A binder for this site had to satisfy several kinds of chemistry at once. The surface held a helix with aspartates at one end and lysines farther along, a loop rich in amides, and scattered nonpolar side chains. Covering such a surface displaces water, so polar groups need new partners while nonpolar ones need a close fit.

The target was an endonuclease/exonuclease/phosphatase domain-containing protein from Caerostris darwini, possibly just one domain of it, and the binder was an antibody Fv. All structures and effects on binding here came from a prediction model's assessment of the interface, and none was measured.

Target sequence: MAQLNNTIKNHNLDFISLNEPYLFDNSIINIPLNCTIVAAQPSPKAAIVIKSNLNSQHVFSNEELVIIMSEFNLQHHLIVSIYCPPSHNMDDNLDILKNYILKYNNLPCIILGDLNAKSRVWGRRDLDERGSKVLSFCHLMDLNIENTPDMPPTYSSSRGDSWIDLVITRNIEQNFSLTVSDEITNSDHNMLFVQYSPPGTNATANNSLNQNY

Starting binder: VH: EVQLQESGPSLVKPSQTLSLTCSVTGDSIGLAVISWIRKFPGNKLEYMGYILNSGNTDYHPSLKSRISITRDTSKNQHYLQLSSVTTEDTATYYCANVLFDYWGEGTLVTVSA VL: DIVLTQSPATLSVTPGDSVSLSCRASQSVSRSLHWYQQKSHESPRLLIKYASTLESGIPSRFSGSGSGTDFTLSINSVETEDFGMYFCQQSSISPETFGGGTKLEIK

Folding the sequences together gives this model.
Amino acid sequence: MAQLNNTIKNHNLDFISLNEPYLFDNSIINIPLNCTIVAAQPSPKAAIVIKSNLNSQHVFSNEELVIIMSEFNLQHHLIVSIYCPPSHNMDDNLDILKNYILKYNNLPCIILGDLNAKSRVWGRRDLDERGSKVLSFCHLMDLNIENTPDMPPTYSSSRGDSWIDLVITRNIEQNFSLTVSDEITNSDHNMLFVQYSPPGTNATANNSLNQNY
Amino acid sequence: EVQLQESGPSLVKPSQTLSLTCSVTGDSIGLAVISWIRKFPGNKLEYMGYILNSGNTDYHPSLKSRISITRDTSKNQHYLQLSSVTTEDTATYYCANVLFDYWGEGTLVTVSA
Amino acid sequence: DIVLTQSPATLSVTPGDSVSLSCRASQSVSRSLHWYQQKSHESPRLLIKYASTLESGIPSRFSGSGSGTDFTLSINSVETEDFGMYFCQQSSISPETFGGGTKLEIK
Repeated sequence: MAQLNNTIKNHNLDFISLNEPYLFDNSIINIPLNCTIVAAQPSPKAAIVIKSNLNSQHVFSNEELVIIMSEFNLQHHLIVSIYCPPSHNMDDNLDILKNYILKYNNLPCIILGDLNAKSRVWGRRDLDERGSKVLSFCHLMDLNIENTPDMPPTYSSSRGDSWIDLVITRNIEQNFSLTVSDEITNSDHNMLFVQYSPPGTNATANNSLNQNY
Repeated sequence: EVQLQESGPSLVKPSQTLSLTCSVTGDSIGLAVISWIRKFPGNKLEYMGYILNSGNTDYHPSLKSRISITRDTSKNQHYLQLSSVTTEDTATYYCANVLFDYWGEGTLVTVSA
Repeated sequence: DIVLTQSPATLSVTPGDSVSLSCRASQSVSRSLHWYQQKSHESPRLLIKYASTLESGIPSRFSGSGSGTDFTLSINSVETEDFGMYFCQQSSISPETFGGGTKLEIK
């Protein structure tokens, strides 16, 4: 959490998607100052940290999926943190997410998380079964995958590089950008920074990231 | 407060087209997509289908040849058409949102010669 | 189509009794099973979503359990307002399907 506080300050972040956050006694600890955390208890694997001054409403949460509705840039947004561990059947969380995207089909949506899925659409690994599921899901739900194969790996370890942390959107206006950071972290995952400033508002940069503690 | 209300004729002759309207009033933020469900005599419920904001539809396969779901976003209205009806289409017809946490009151449609 | 078999078809109880209603799926629906109540002349009301998550505004005497093919709705200490029809519904495999219902009635 100390690194998280510095990242929030250095990048002026509005909200943060966490996957596999560090837990002490089955709970997330050391919540950053002036932030609220949304996560299912006990032992969450996905969480959203959001500045306390942003208007937000809980929509759904379980161990691996957190959905909130937040108003910024004069618009309600659906904000999602999702974790799909490689050992778990992702279909359950994708089905839940599908239903909420349909329920709020008229809202812009930002989905961030480690999906443990591979495709040459967003990275430099061959399509796998999980990647096929993600592509099918995005096609059916009219979602855009913001990652491109030209970006740095989102995961690096002694076993190699992978592109498994995704940013997926729906109805996001112009002035949206995604970067994969090379900043040193305490994780094998790189941080992903999102910058979003929709038309008709003050030029406000809204930054979010997927961060596995 | 959110309300869903079905309307349309209560009696339809065999071989005709059943036409119903679902009107959505109040705060509709969680009601972007409206599904149609029917309840037969004997308490059997059947999902029928929905239409997305894009215009794409999802229909129950058994109804696909006879069903048409449309909408008018300016009126907050959704429409169901079921062609070539038989007495087996006699049911109470509901509209509901996708997660089925908001339901209309339902309207009984009888198909009888 | 996934067949959801609810049992018993009718359950007669006295207020204050605790009851369990069964829903069995013809193949796994994982946790994508939901429970509804429908009273006479009313629309269905969602009680439990995703097997065990209680819908907002539903009394805590209702609970759900199960995964895969076998699911249970439990009502601890039935109240007079609980009498009516109870349906399960699956959303895992298209098309979405409903069970045949269990009627909960006063003894």

Binder residues carry H: or L: for the heavy or light chain, and target residues have no prefix. Numbering runs sequentially along each chain and follows no antibody scheme. Each round was made on the baseline, the best design up to that point.

## Round 1: CDR-H1 and the light framework

H:Val33Trp was paired with L:Lys49Asn. The valine had rested against Asn105 in the target's loop, and the lysine had formed a hydrogen bond with Tyr100.

The pair brought a large predicted loss, and the model could no longer place the antibody reliably. Tryptophan may have been too bulky, or asparagine too short to reach Tyr100, but the two effects could not be separated.

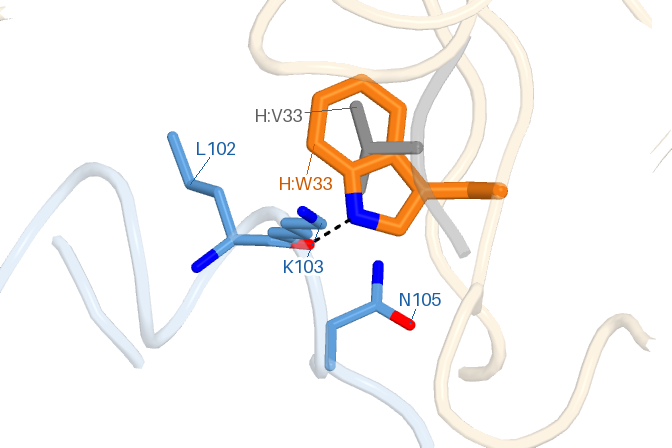
H:Val33Trp is shown near Leu102, Lys103 and Asn105, with the old side chain gray, the new one orange and target residues blue. Throughout, dashed lines are the polar contacts of just the one model drawn; the text counts only contacts that most of the models share.

## Round 2: CDR-H3 and CDR-L1

The swaps were H:Asp101Thr and L:Arg31Tyr. The aspartate had made a salt bridge with Lys103, while the arginine had only grazed Asn62 and Asp92.

Computed binding fell steeply, leaving no trustworthy structure of the complex. Each swap removed a charge that had lain near an opposite one on the target, so either could have contributed.

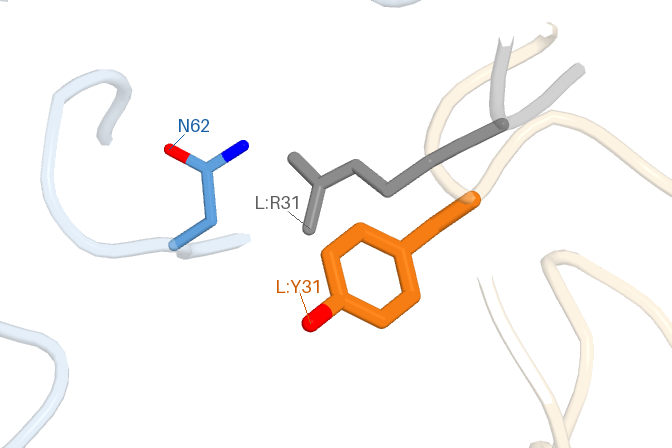
L:Arg31Tyr is shown with the target's Asn62.

## Round 3: Both ends of the helix

H:Asp101Glu lengthened the acid that paired with Lys103. It came with L:Ser30Arg, which replaced a serine hydrogen-bonded to Asp92.

This design ranked higher and became the baseline. H:Glu101 kept the salt bridge and also lay against Lys103. L:Arg30 settled against Asp91 and Asp92 and formed salt bridges with Asp92 and Asp95. Long side chains of complementary charge plausibly suited both ends of the helix, though neither swap was tested alone.

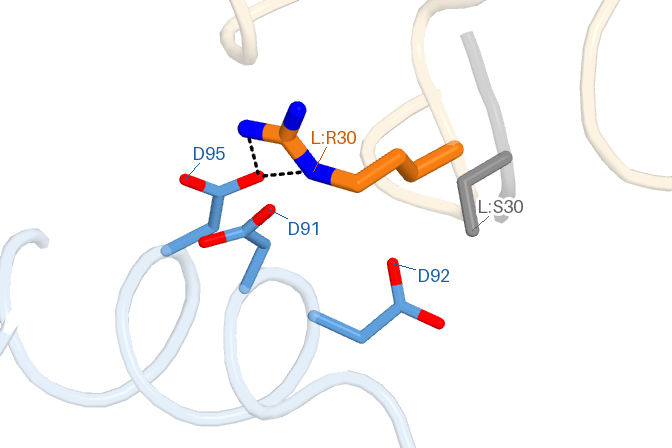
L:Ser30Arg is shown with Asp91, Asp92 and Asp95.

## Round 4: CDR-H2 and CDR-H3

Next came H:Asn53Tyr and H:Leu99Met. The asparagine had shared a backbone hydrogen bond with Asn105, and the leucine had sat against Asn99, Tyr100 and Lys103.

The result was a predicted gain, and both swaps were carried forward. H:Tyr53 kept the backbone bond and added contact with Asn105 and Asn106, while L:Arg30 drew away from Asp92. H:Met99 touched the same residues as leucine had, although its flexible, unbranched chain may have fitted among them better.

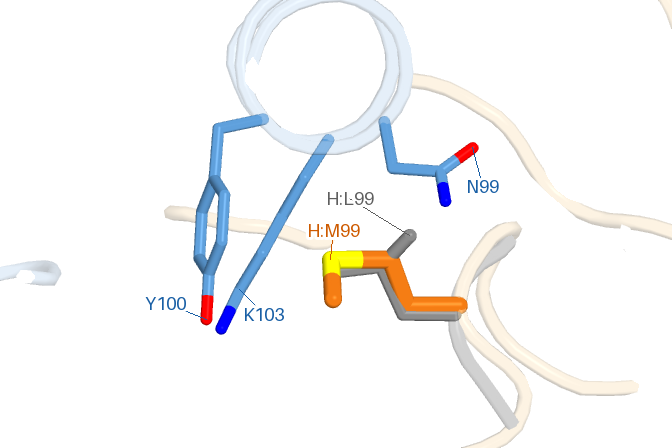
H:Leu99Met is shown with Asn99, Tyr100 and Lys103.

## Round 5: An aromatic in CDR-L2

L:Tyr50Asn removed a ring that had leaned on Ile96 and hydrogen-bonded to Asn99.

The ranking stayed about level, and the baseline was kept. The asparagine merely brushed Asn99, and the neighboring L:Lys49 lost its bond to Tyr100. These contacts apparently mattered less than their appearance in the structure suggested.

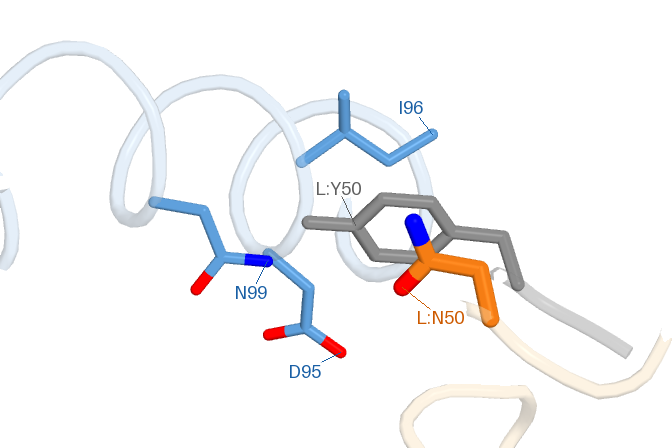
L:Tyr50Asn is shown with Asp95, Ile96 and Asn99.

## Round 6: CDR-H1 and CDR-H2

H:Leu31Tyr and H:Tyr50Ser changed residues that had made only slight contact, the leucine with Lys103 and the tyrosine with Leu102.

The variant was a far poorer predicted binder, with no dependable placement on the target. Such faint contacts did not explain the loss. One or both residues may have helped hold the heavy-chain loops in shape.

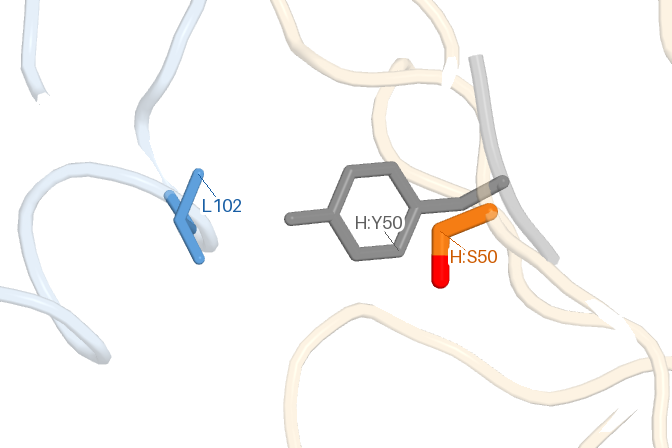
H:Tyr50Ser is shown near Leu102, with the variant laid onto the earlier design's pose.

## Round 7: Another ring, another base

H:Tyr53Trp was combined with L:Arg30Lys. The tyrosine had covered Asn105 and Asn106 and shared a backbone bond with Asn105. The arginine had contacted Asp91 and made a salt bridge with Asp95.

Computed binding went down sharply, and the arrangement of the complex became uncertain. Both swaps look conservative, but tryptophan needs more room than tyrosine, and lysine lacks arginine's broad, flat group of hydrogen-bond donors. Either difference might have been responsible.

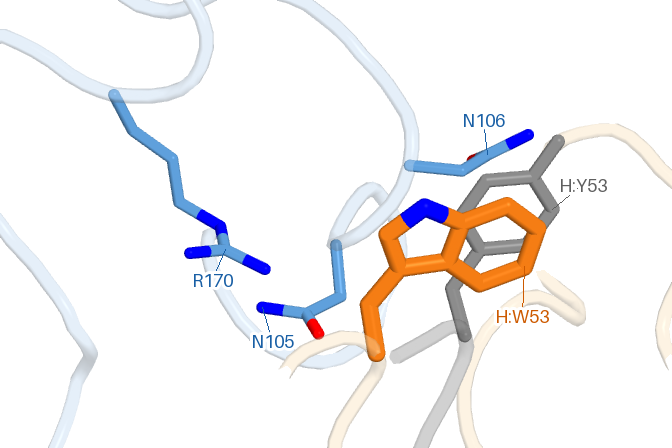
H:Tyr53Trp is shown with Asn105, Asn106 and Arg170.

## Round 8: Beside the target's loop

The swaps were H:Gly30Asp and H:Ser54Gln. The glycine had skimmed Lys103 and Tyr104, and the serine had just reached Asn105.

Predicted binding was essentially unchanged, so neither was kept. H:Asp30 met Lys103 and hydrogen-bonded to Tyr104, H:Gln54 bonded to Asn105, and L:Ser92 gained a bond to Asp95. The new bonds may only have replaced equally good ones to water.

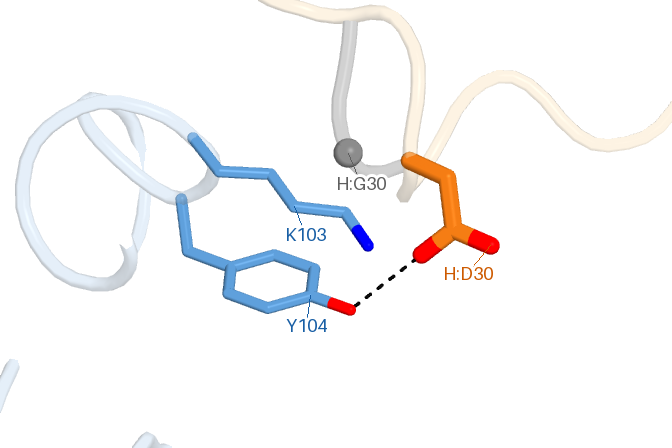
H:Gly30Asp is shown with Lys103 and Tyr104.

## Round 9: Revisiting CDR-H2

H:Tyr53Asn restored the starting residue, removing the ring that had lain over Asn105 and Asn106.

The design ranked about the same, and the baseline retained tyrosine. Asparagine preserved the backbone bond to Asn105, and L:Arg30 regained contact with Asp92. Since the ring proved dispensable, H:Met99 was the likelier source of the gain in round 4.

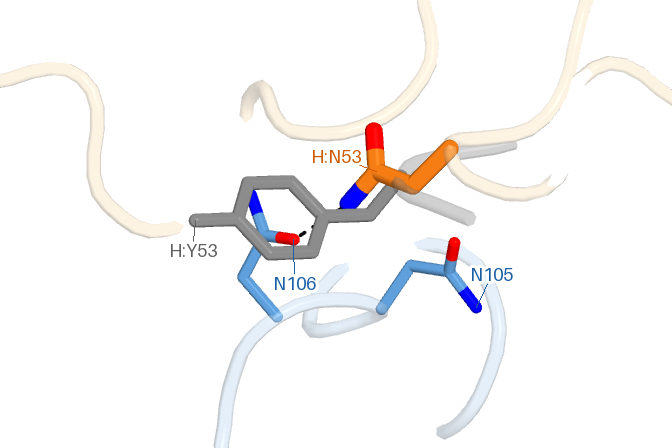
H:Tyr53Asn is shown with Asn105 and Asn106.

## Round 10: CDR-H1 and CDR-L3

H:Ile29Leu came with L:Ser92Tyr. The isoleucine had nestled against Met69, His76 and Tyr104, while the serine had only a marginal contact with Asp95.

This variant was predicted to bind more weakly. Leucine kept Met69 and His76 but lost Tyr104. The new tyrosine only grazed Asp91 and Asp95, and L:Arg30 gave up its salt bridge to Asp95 while gaining contact with Asn89. The altered branching of leucine or the displaced arginine could each account for the loss.

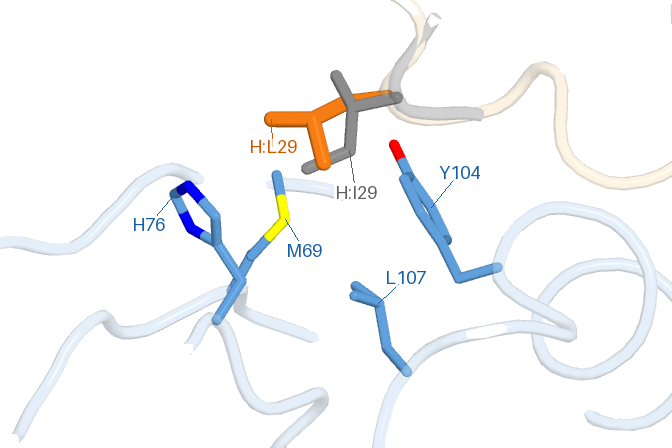
H:Ile29Leu is shown with Met69, His76, Tyr104 and Leu107.

## Round 11: A threonine in CDR-L2

L:Thr53Ile changed a residue that had made no consistent contact with the target.

Computed binding went up, and this became the baseline. The isoleucine reached Phe60 on a target strand. It is branched like threonine but has an ethyl group in place of the hydroxyl, so it probably helped by covering nonpolar surface on the phenylalanine ring.

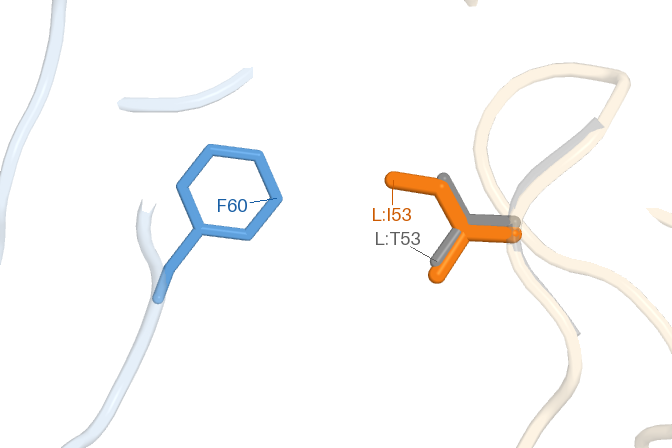
L:Thr53Ile is shown with Phe60.

## Round 12: A leucine in CDR-H1

H:Leu31His replaced the leucine that lightly touched Lys103.

The predicted loss was large. Histidine contacted and hydrogen-bonded to Asn106, and H:Leu52 met Asn105. However, H:Ala32 lost Asn105 and Asn106, and H:Val33 lost Asn105. The swap seemed to unseat CDR-H1 from the target's loop. Tyrosine here may have done something similar in round 6.

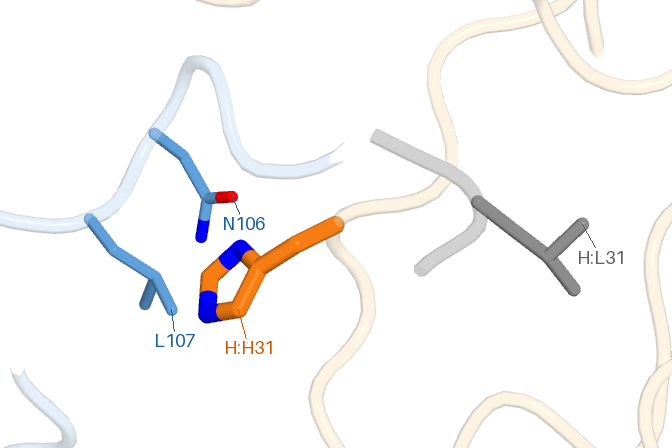
H:Leu31His is shown with Asn106 and Leu107, with the old binder laid onto the new pose.

## Round 13: CDR-H1 and CDR-H3

H:Ala32Asp was paired with the reversion H:Met99Leu. The alanine had fitted against Asn105 and Asn106, and the methionine against Asn99, Tyr100 and Lys103.

The design ranked lower. Aspartate touched and hydrogen-bonded to Asn106 but lost Asn105. Leucine kept methionine's neighbors, and L:Tyr50 gained contact with Phe60. The loss was consistent with a preference for methionine, although putting a charge into alanine's close fit could also have been costly.

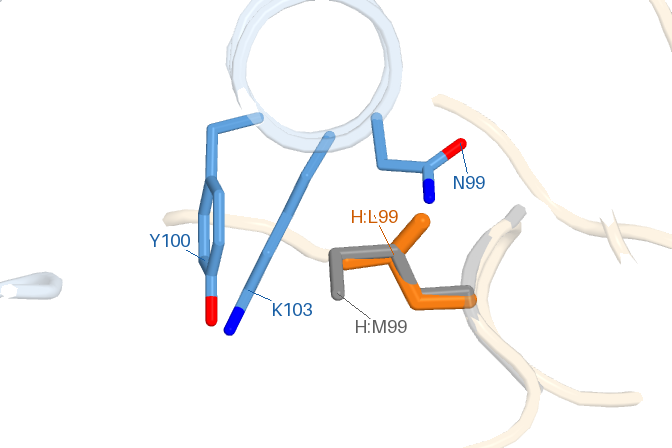
H:Met99Leu is shown with Asn99, Tyr100 and Lys103.

## Round 14: The CDR-H2 tyrosines

The swaps were H:Tyr50Ile and H:Tyr53Thr. The first tyrosine had brushed Leu102, and the second had contacted Asn105 and Asn106, with a backbone bond to Asn105.

The pair made a poorer predicted binder. H:Ile50 found no lasting contact. H:Thr53 lost Asn106 but stayed against Asn105, keeping the backbone bond and adding a hydrogen bond, while L:Arg30 recovered its salt bridge with Asp92. Because H:Tyr53 had already proved replaceable, suspicion fell on the removal of H:Tyr50, though that swap was never isolated.

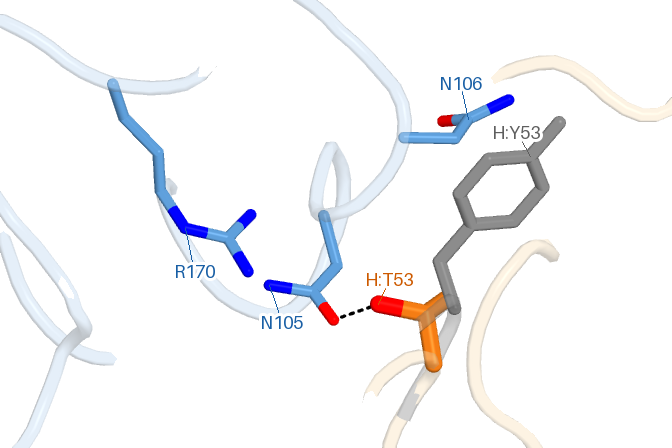
H:Tyr53Thr is shown with Asn105, Asn106 and Arg170.

## Round 15: A serine in CDR-L3

L:Ser91Asp replaced a serine that hydrogen-bonded to Asn99.

The variant was predicted to bind more tightly and was kept. Aspartate bonded to the same residue, so the contacts alone did not explain the gain. A carboxylate may simply have been a stronger acceptor for the asparagine's amide.

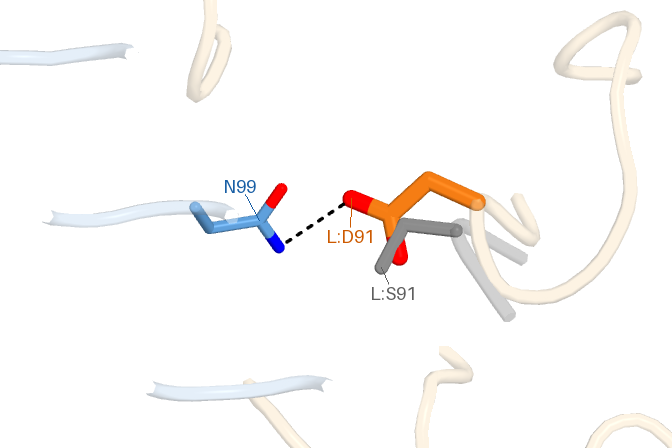
L:Ser91Asp is shown with Asn99.

## What the predictions favored

The best design was the one from round 15, carrying H:Asn53Tyr, H:Leu99Met, H:Asp101Glu, L:Ser30Arg, L:Thr53Ile and L:Ser91Asp. It ranked far above the start, and its interface was predicted with confidence.

Final binder: VH: EVQLQESGPSLVKPSQTLSLTCSVTGDSIGLAVISWIRKFPGNKLEYMGYILYSGNTDYHPSLKSRISITRDTSKNQHYLQLSSVTTEDTATYYCANVMFEYWGEGTLVTVSA VL: DIVLTQSPATLSVTPGDSVSLSCRASQSVRRSLHWYQQKSHESPRLLIKYASILESGIPSRFSGSGSGTDFTLSINSVETEDFGMYFCQQDSISPETFGGGTKLEIK

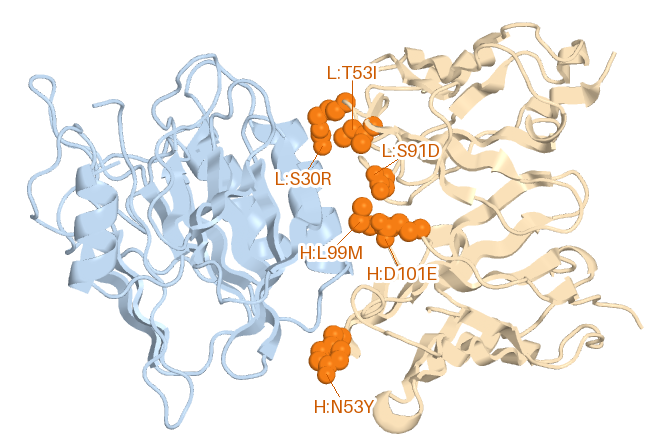
The whole final complex is shown with the target pale blue, the binder pale orange and the side chains that differ from the start as orange spheres.

Along the helix, the predictions favored complementary charges, with L:Arg30 facing Asp91 and Asp95 and H:Glu101 facing Lys103, although these arrived together. Between them, Asn99 was better served by L:Asp91 than by serine, and flexible H:Met99 appeared to suit the surface formed by Asn99, Tyr100 and Lys103. The clearest nonpolar gain came from L:Ile53 against Phe60.

At the target's loop, the favored designs kept H:Ile29 against Met69, His76 and Tyr104, and the small H:Ala32 and H:Val33 against Asn105. Either asparagine or tyrosine served at H:53, each preserving the backbone bond.

The predictions argued against replacing H:Leu31 with a ring. With less certainty, since the swaps came in pairs, they also disfavored removing H:Tyr50, putting tryptophan beside Asn105, and stripping charges that faced the helix. Extra hydrogen bonds to the target's loop never came with a predicted gain, and keeping the existing fit there appeared to matter more.